# Designing a minibinder against a phage tail assembly chaperone

The target was a phage tail assembly chaperone from an unclassified Pseudomonas, possibly one domain of it.

Target sequence: MAKYLVLNDAREVVTQLIKGVHEILPNAVQIDDHRWYEVTQDNSCVWHLSEFGELTQRPKAVVDDGQLPSEFEREWRNQAVASTEWLVTRHRDEQGLDRPTTLTTEQFAELLTYRQALREWPQSPDFPSHEHRPPAPAWIADQTE

Starting binder: SKSLKDYFNLIVNVARGIGEGYEGYYLASTLEGSKKYEKIEPSEILKYQKENLKKLPNMSEEKKEALFEFIKEMMEYMLKQQ

Predicted starting complex, target first:
Amino acid sequence: MAKYLVLNDAREVVTQLIKGVHEILPNAVQIDDHRWYEVTQDNSCVWHLSEFGELTQRPKAVVDDGQLPSEFEREWRNQAVASTEWLVTRHRDEQGLDRPTTLTTEQFAELLTYRQALREWPQSPDFPSHEHRPPAPAWIADQTE
Amino acid sequence: SKSLKDYFNLIVNVARGIGEGYEGYYLASTLEGSKKYEKIEPSEILKYQKENLKKLPNMSEEKKEALFEFIKEMMEYMLKQQ
Repeated sequence: MAKYLVLNDAREVVTQLIKGVHEILPNAVQIDDHRWYEVTQDNSCVWHLSEFGELTQRPKAVVDDGQLPSEFEREWRNQAVASTEWLVTRHRDEQGLDRPTTLTTEQFAELLTYRQALREWPQSPDFPSHEHRPPAPAWIADQTE
Repeated sequence: SKSLKDYFNLIVNVARGIGEGYEGYYLASTLEGSKKYEKIEPSEILKYQKENLKKLPNMSEEKKEALFEFIKEMMEYMLKQQ
């Protein structure tokens, strides 16, 4: 499958694309499989691709560790809360229509507990560690709109 | 061997590049749950990934097939490096 790199203005690799899997951006550069896999497997450095096709490693710029991971983790939390909102709406609509609810009373309590744990996640001393994220109820993955 | 961990990391990176929004994160989350299979044969991992791809919402069958072909290619590449 044809492989591509997307470069910034400094010709540093910002992302990797595969024809048939991703939409290939007009500014993407085609590269051989061997070099594409080399770039994709090593996130410890910044990769630079010269105009003549030479691939070199550069040190990553130092970033403030406490700011960048926290911003990503807060965004993950926001999306996690938002992705469960339809379950709350469905349950309350079913109750308001006096219909059998899709979730049990226990499951709905678990859902609300999970959503509250997510809201509180940024205040946890374990934030932003992915290993300590509030666990989702196991049954959530089975739910379909 | 480090090859299975590198395999899962590579898949997660590709999955995040697919998704506008939820599909990439959903696939990455599913793959992270499969870490307990680190000591199984590569063919079993491939079977597991085929089943996971069937469950992805809002992805065309053509894109699912292309992603599965990439996963096969990547596994072959990773095994040759070890």

All structures and binding outcomes here were predicted from modeled complexes, not measured.

## Design 1

Put simply, the binder changes K63→V + A66→V + M78→R made predicted binding far weaker. No reliable pose emerged. A66 had rested against target G20, where a branched valine may not have fit, and M78 against target Q41, but no change was tested alone. The starting binder remained the running best.

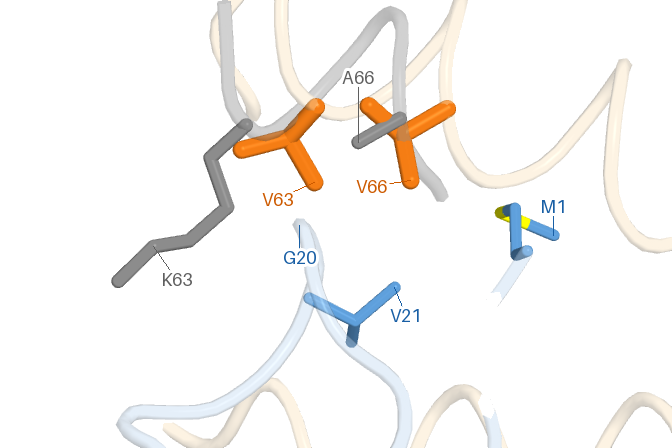
A66→V and K63→V near target M1, G20 and V21, with old side chains gray, new ones orange and target residues blue. Throughout, dashed lines are the polar contacts of just the one model drawn; the discussion ignores those that don't recur across predictions.

## Design 2

With I18→V + K63→M + E73→R + M78→S, the predicted verdict was severe impairment. The complex could not be placed confidently. E73 had formed a salt bridge with target K3, so arginine may have turned attraction into repulsion, although the other changes could have contributed.

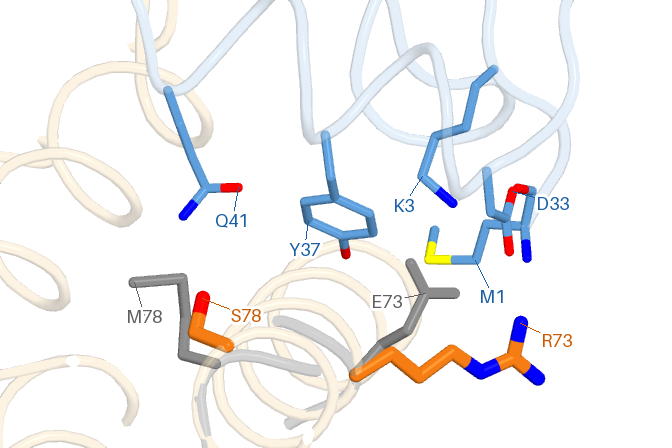
E73→R and M78→S, overlaid on the earlier pose, near target K3, Y37 and Q41.

## Design 3

In simulations, the E73→N variant was predicted to bind far less favorably than the running best. This change alone left the pose undefined. Besides pairing with target K3, glutamate had hydrogen-bonded to target Y37 and the M1 backbone. Shorter, neutral asparagine presumably could not sustain that network, whose value apparently outweighed repulsion from nearby target D33.

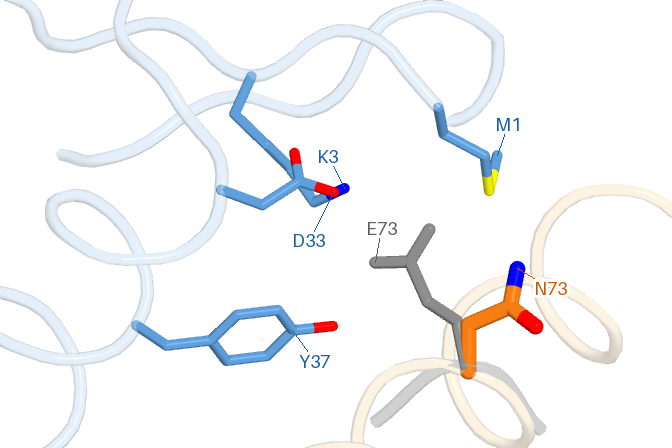
E73→N, overlaid on the earlier pose, near target M1, K3, D33 and Y37.

## Design 4

For Y25→E + A66→E + F70→K, the computed binding call was much weaker. No dependable pose was found. F70 had lain against target M1, K3, I18, W36 and Y37, a largely hydrophobic patch. Burying a charge there, or beside target G20 at binder position 66, was plausibly costly.

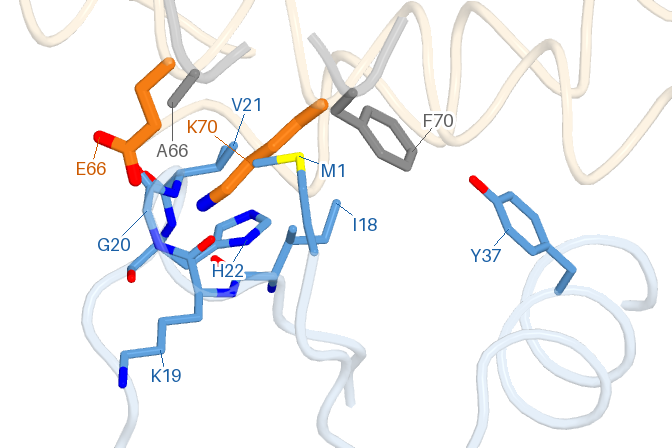
F70→K and A66→E, overlaid on the earlier pose, near target M1, I18, G20 and Y37.

## Design 5

The changes L10→I + E69→A + E73→I + Y77→F made the modeled binder hold far less tightly. The pose was again uncertain. Both L10 and Y77 had touched target Y37, but losing E73, already damaging on its own, could have explained the result.

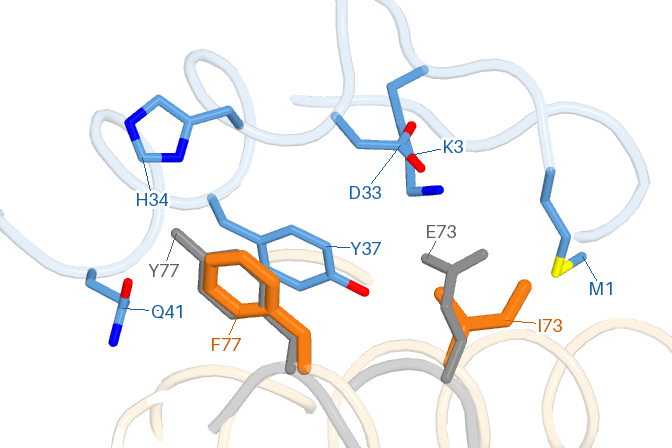
E73→I and Y77→F, overlaid on the earlier pose, near target K3, Y37 and Q41.

## Design 6

When L10→V was introduced, the predicted verdict was improvement. In helix 1, leucine had touched target Y37 and T40; valine also reached W36 and Q41. The pose shifted, letting binder N9 hydrogen-bond to the target Q41 backbone and binder N13 meet target Q16. A side chain branching nearer the backbone seemingly seated the helix better. This became the running best.

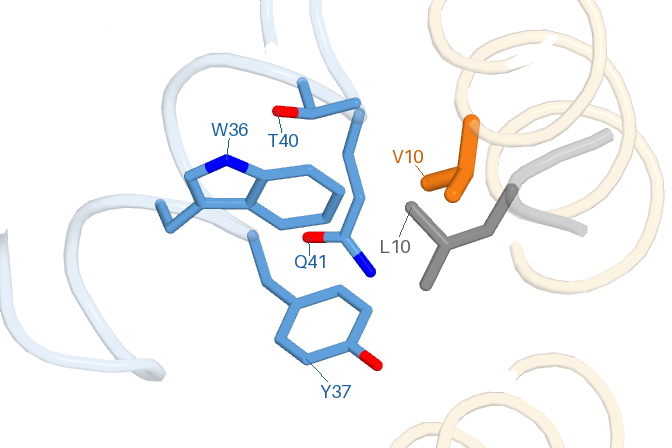
L10→V beside target W36, Y37, T40 and Q41.

## Design 7

The D6→K + V10→I + K63→Q variant was predicted to bind more favorably than the running best. K6 stayed against target Q41, while I10, branched like valine, kept target Y37, T40 and Q41 but lost W36. Where K63 had only grazed target V21, glutamine hydrogen-bonded to its backbone. The pose moved, and binder N9 gained a hydrogen bond to target N43. All three changes were carried forward, their separate effects unknown.

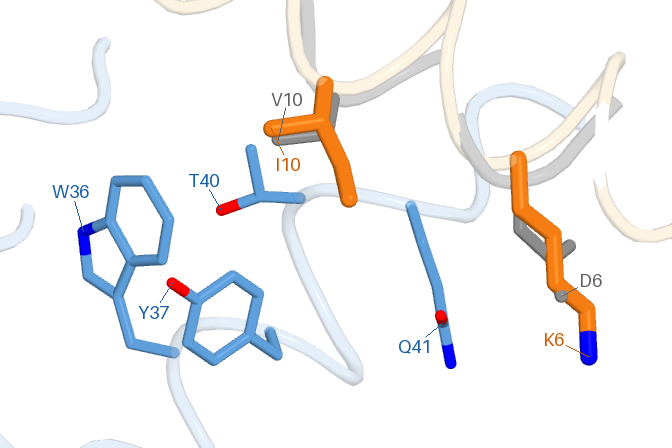
V10→I and D6→K near target W36, Y37, T40 and Q41, with the old binder overlaid on the new pose.

## Design 8

For I18→L + G33→L + P57→K + M74→A, the prediction was stronger binding. As the pose shifted, binder residue 18 moved from target V21 to H22. A74 only brushed target Y37, where methionine had packed, and binder N9 lost its hydrogen bond to target N43. Positions 33 and 57 had no lasting target contact. These contacts did not clearly explain the gain, but the set became the running best.

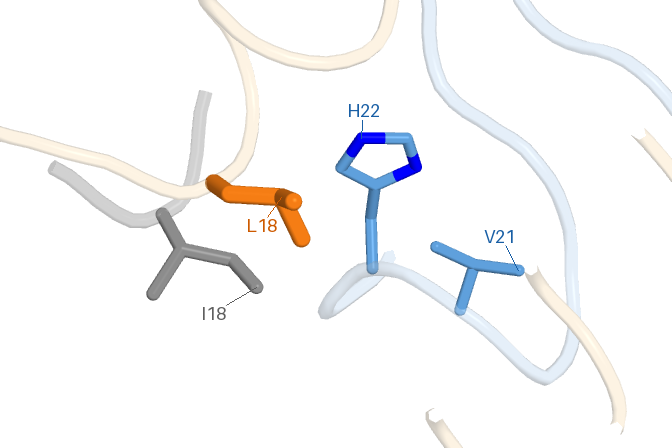
I18→L beside target V21 and H22.

## Design 9

In short, N9→V + N13→D + R16→K + L27→A loosened predicted binding. V9 lost the hydrogen bond to the target Q41 backbone, and D13 lost those to target N43 and the T40 backbone. A27 no longer reached target F72, and the pose shifted. A new salt bridge from K16 to target E71 apparently could not compensate, so the changes were dropped.

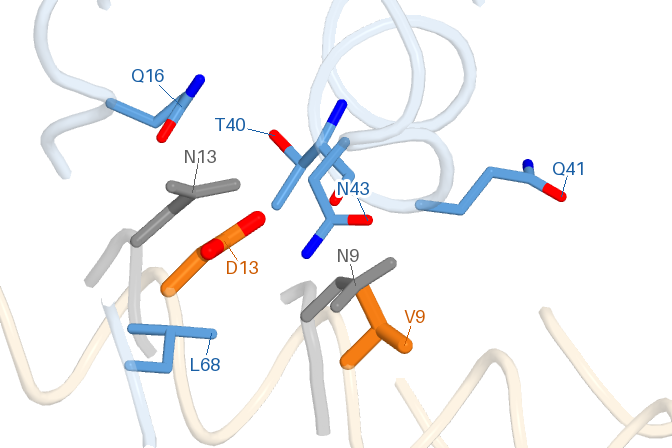
N13→D and N9→V near target Q16, T40, Q41 and N43.

## Design 10

With R16→Q, the verdict for modeled binding was essentially no change. Arginine had made no persistent contact, whereas glutamine touched target F72, as binder V12 now did. That extra packing seemed to add little, and R16 stayed.

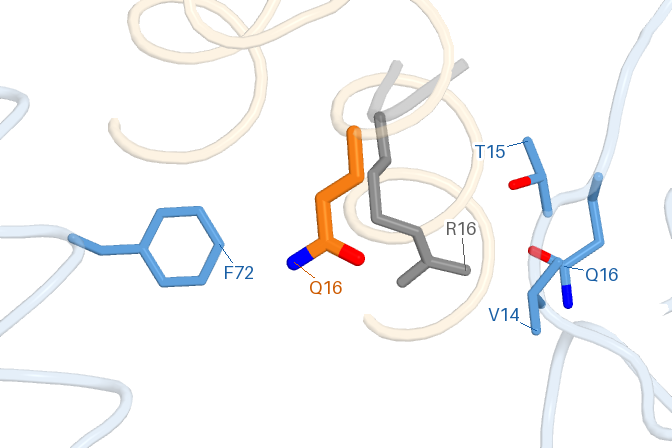
Binder R16→Q near target V14, T15, Q16 and F72.

## Design 11

In simulations, the L18→F + L27→F + E32→Q + F70→L variant was predicted to bind less favorably than the running best. F18 touched target V21 as well as H22, but F27 lost target F72, and Q32 traded a salt bridge with target R133 for packing on F72. L70 kept target M1 and I18 while losing K3, W36 and Y37. No single loss could be blamed, and the set was discarded.

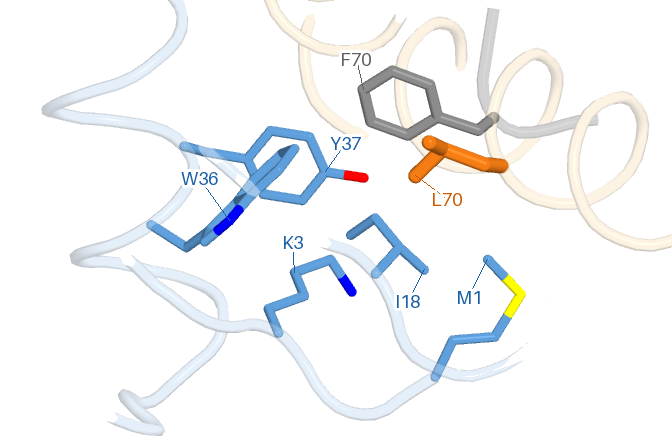
F70→L near target M1, K3, I18, W36 and Y37.

## Design 12

For Q63→L, the computed binding call was about unchanged. Leucine replaced the hydrogen bond to the target V21 backbone with packing against that residue, while binder L67 lost its own contact there. Polar and nonpolar contacts appeared interchangeable here. Q63 was retained.

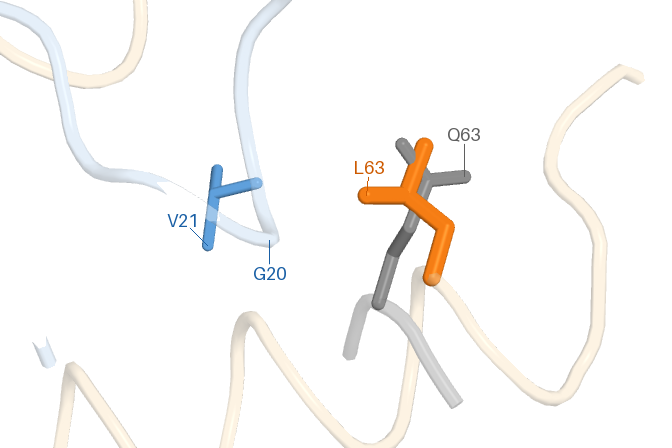
Q63→L beside target G20 and V21.

## Design 13

Put simply, Y25→F + S43→E + N58→G + F70→L tightened predicted binding. F25 gave up contact with target Q79, and positions 43 and 58 had no steady target partner. L70 again kept only target M1 and I18. Binder A74 gained a backbone hydrogen bond to target Y37, while binder V14 lost target I18. Since F70→L also appeared in the weaker design 11, leucine looked tolerated, without being demonstrably helpful. This became the running best.

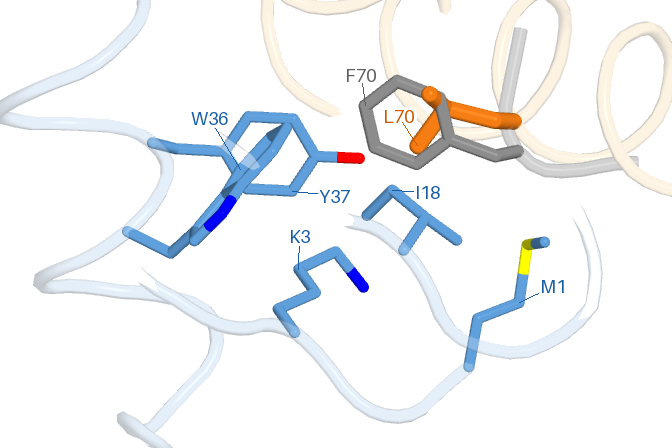
F70→L beside target M1, K3, I18, W36 and Y37.

## Design 14

Once L18→G + L27→M + E73→R + Y77→N were introduced, the predicted verdict was heavy impairment. No trustworthy pose remained. Glycine removed the side chain that had covered target V21 and H22, and asparagine the ring against target Y37. R73 again replaced the partner of target K3 with a like charge. Any of these could have mattered.

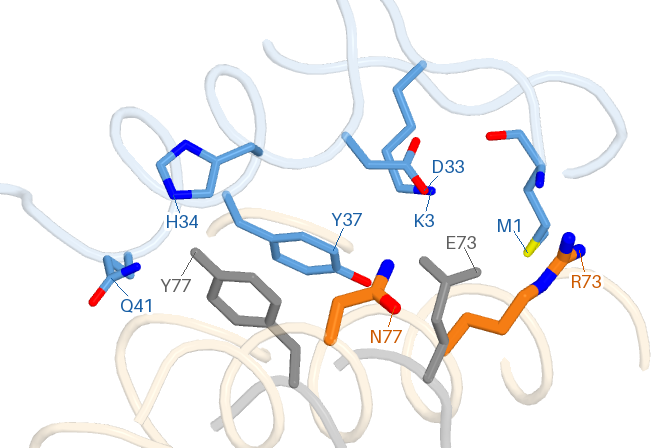
E73→R and Y77→N, overlaid on the earlier pose, near target K3, D33 and Y37.

## Design 15

The G21→S + E32→Q + A74→Y + Y77→V variant was computed to bind much less favorably than the running best. Its placement was unresolved. A74 and Y77 had both lain against target Y37. A bulky ring at 74 may have crowded it while valine at 77 covered it poorly, though neither change was isolated.

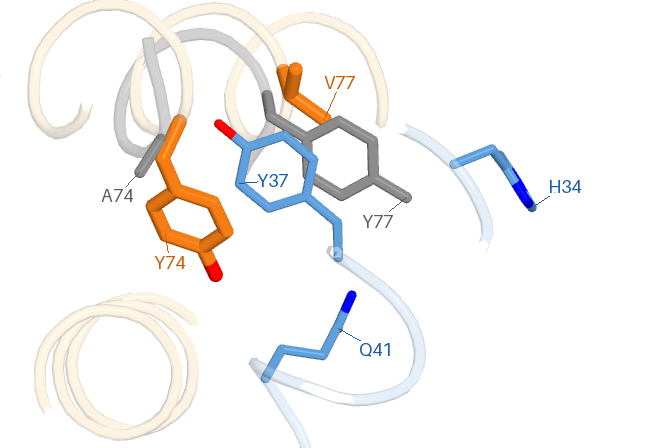
A74→Y and Y77→V, overlaid on the earlier pose, near target H34, Y37 and Q41.

## Design 16

For K36→I, the prediction was weaker binding. Neither side chain, in helix 2, touched the target consistently. Binder R16, L31 and K35 even gained contacts with target E71, F72 and H130, respectively, so the contacts did not explain the decline. K36 stayed.

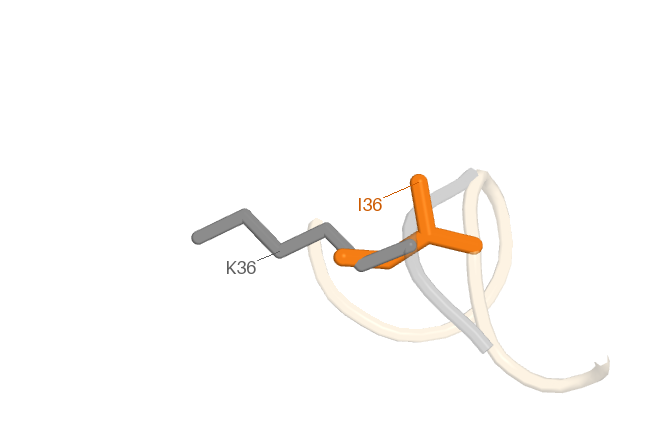
K36→I, with the old binder overlaid on the new pose and no target residue close enough to draw.

## Design 17

In short, N13→Y + L27→I + K35→S + E62→Y greatly weakened predicted binding. No credible pose was obtained. Of the replaced residues, only N13 had been closely engaged, touching target Q16 and hydrogen-bonding to target N43 and the T40 backbone. Tyrosine may have been too large for that polar site, although it was not tested alone.

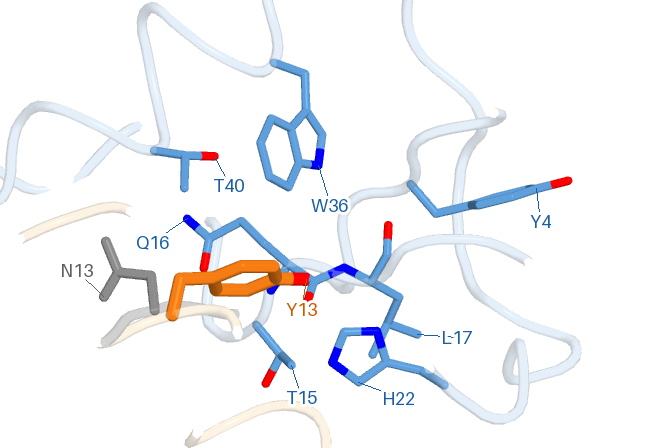
N13→Y, overlaid on the earlier pose, near target Q16, W36 and T40.

## What the predictions favored

Design 13, which accumulated the changes from designs 6, 7 and 8, was best overall. It had a confidently modeled interface and far better predicted binding than the start.

Final binder: SKSLKKYFNIIVNVARGLGEGYEGFYLASTLELSKKYEKIEPEEILKYQKENLKKLKGMSEEQKEALFELIKEAMEYMLKQQ

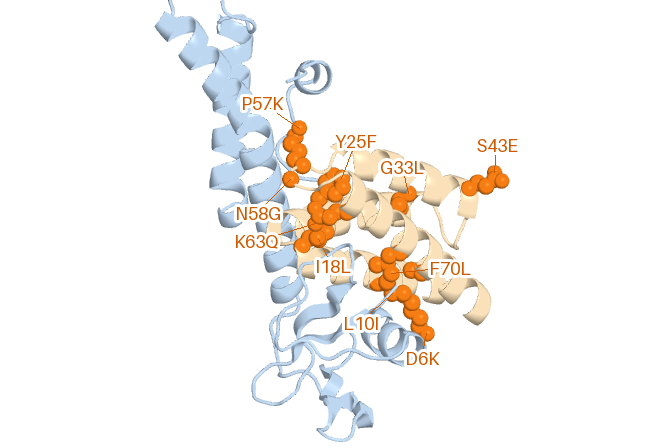
The final complex, with the target pale blue, the binder pale orange and side chains differing from the start as orange spheres.

Binder helices 1 and 4 carried most of the interface. In helix 1, the predictions favored valine or isoleucine at 10 against target Y37, T40 and Q41. The best designs also kept asparagines at 9 and 13, hydrogen-bonding around target T40, Q41 and N43, and a hydrophobic residue at 18 near target V21 and H22.

In helix 4, the clearest preference was glutamate at 73, facing target K3 and Y37. Grouped changes gave weaker support for alanine at 66, leucine or phenylalanine at 70, and small A74 with aromatic Y77 against target Y37. Position 63 accepted glutamine or leucine.

The predictions argued against replacing E73 or putting isoleucine in place of K36 and, more tentatively, against charge at 66 or 70 and bulky rings at 13 or 74. Extra contacts near target F72 did not by themselves improve predicted binding.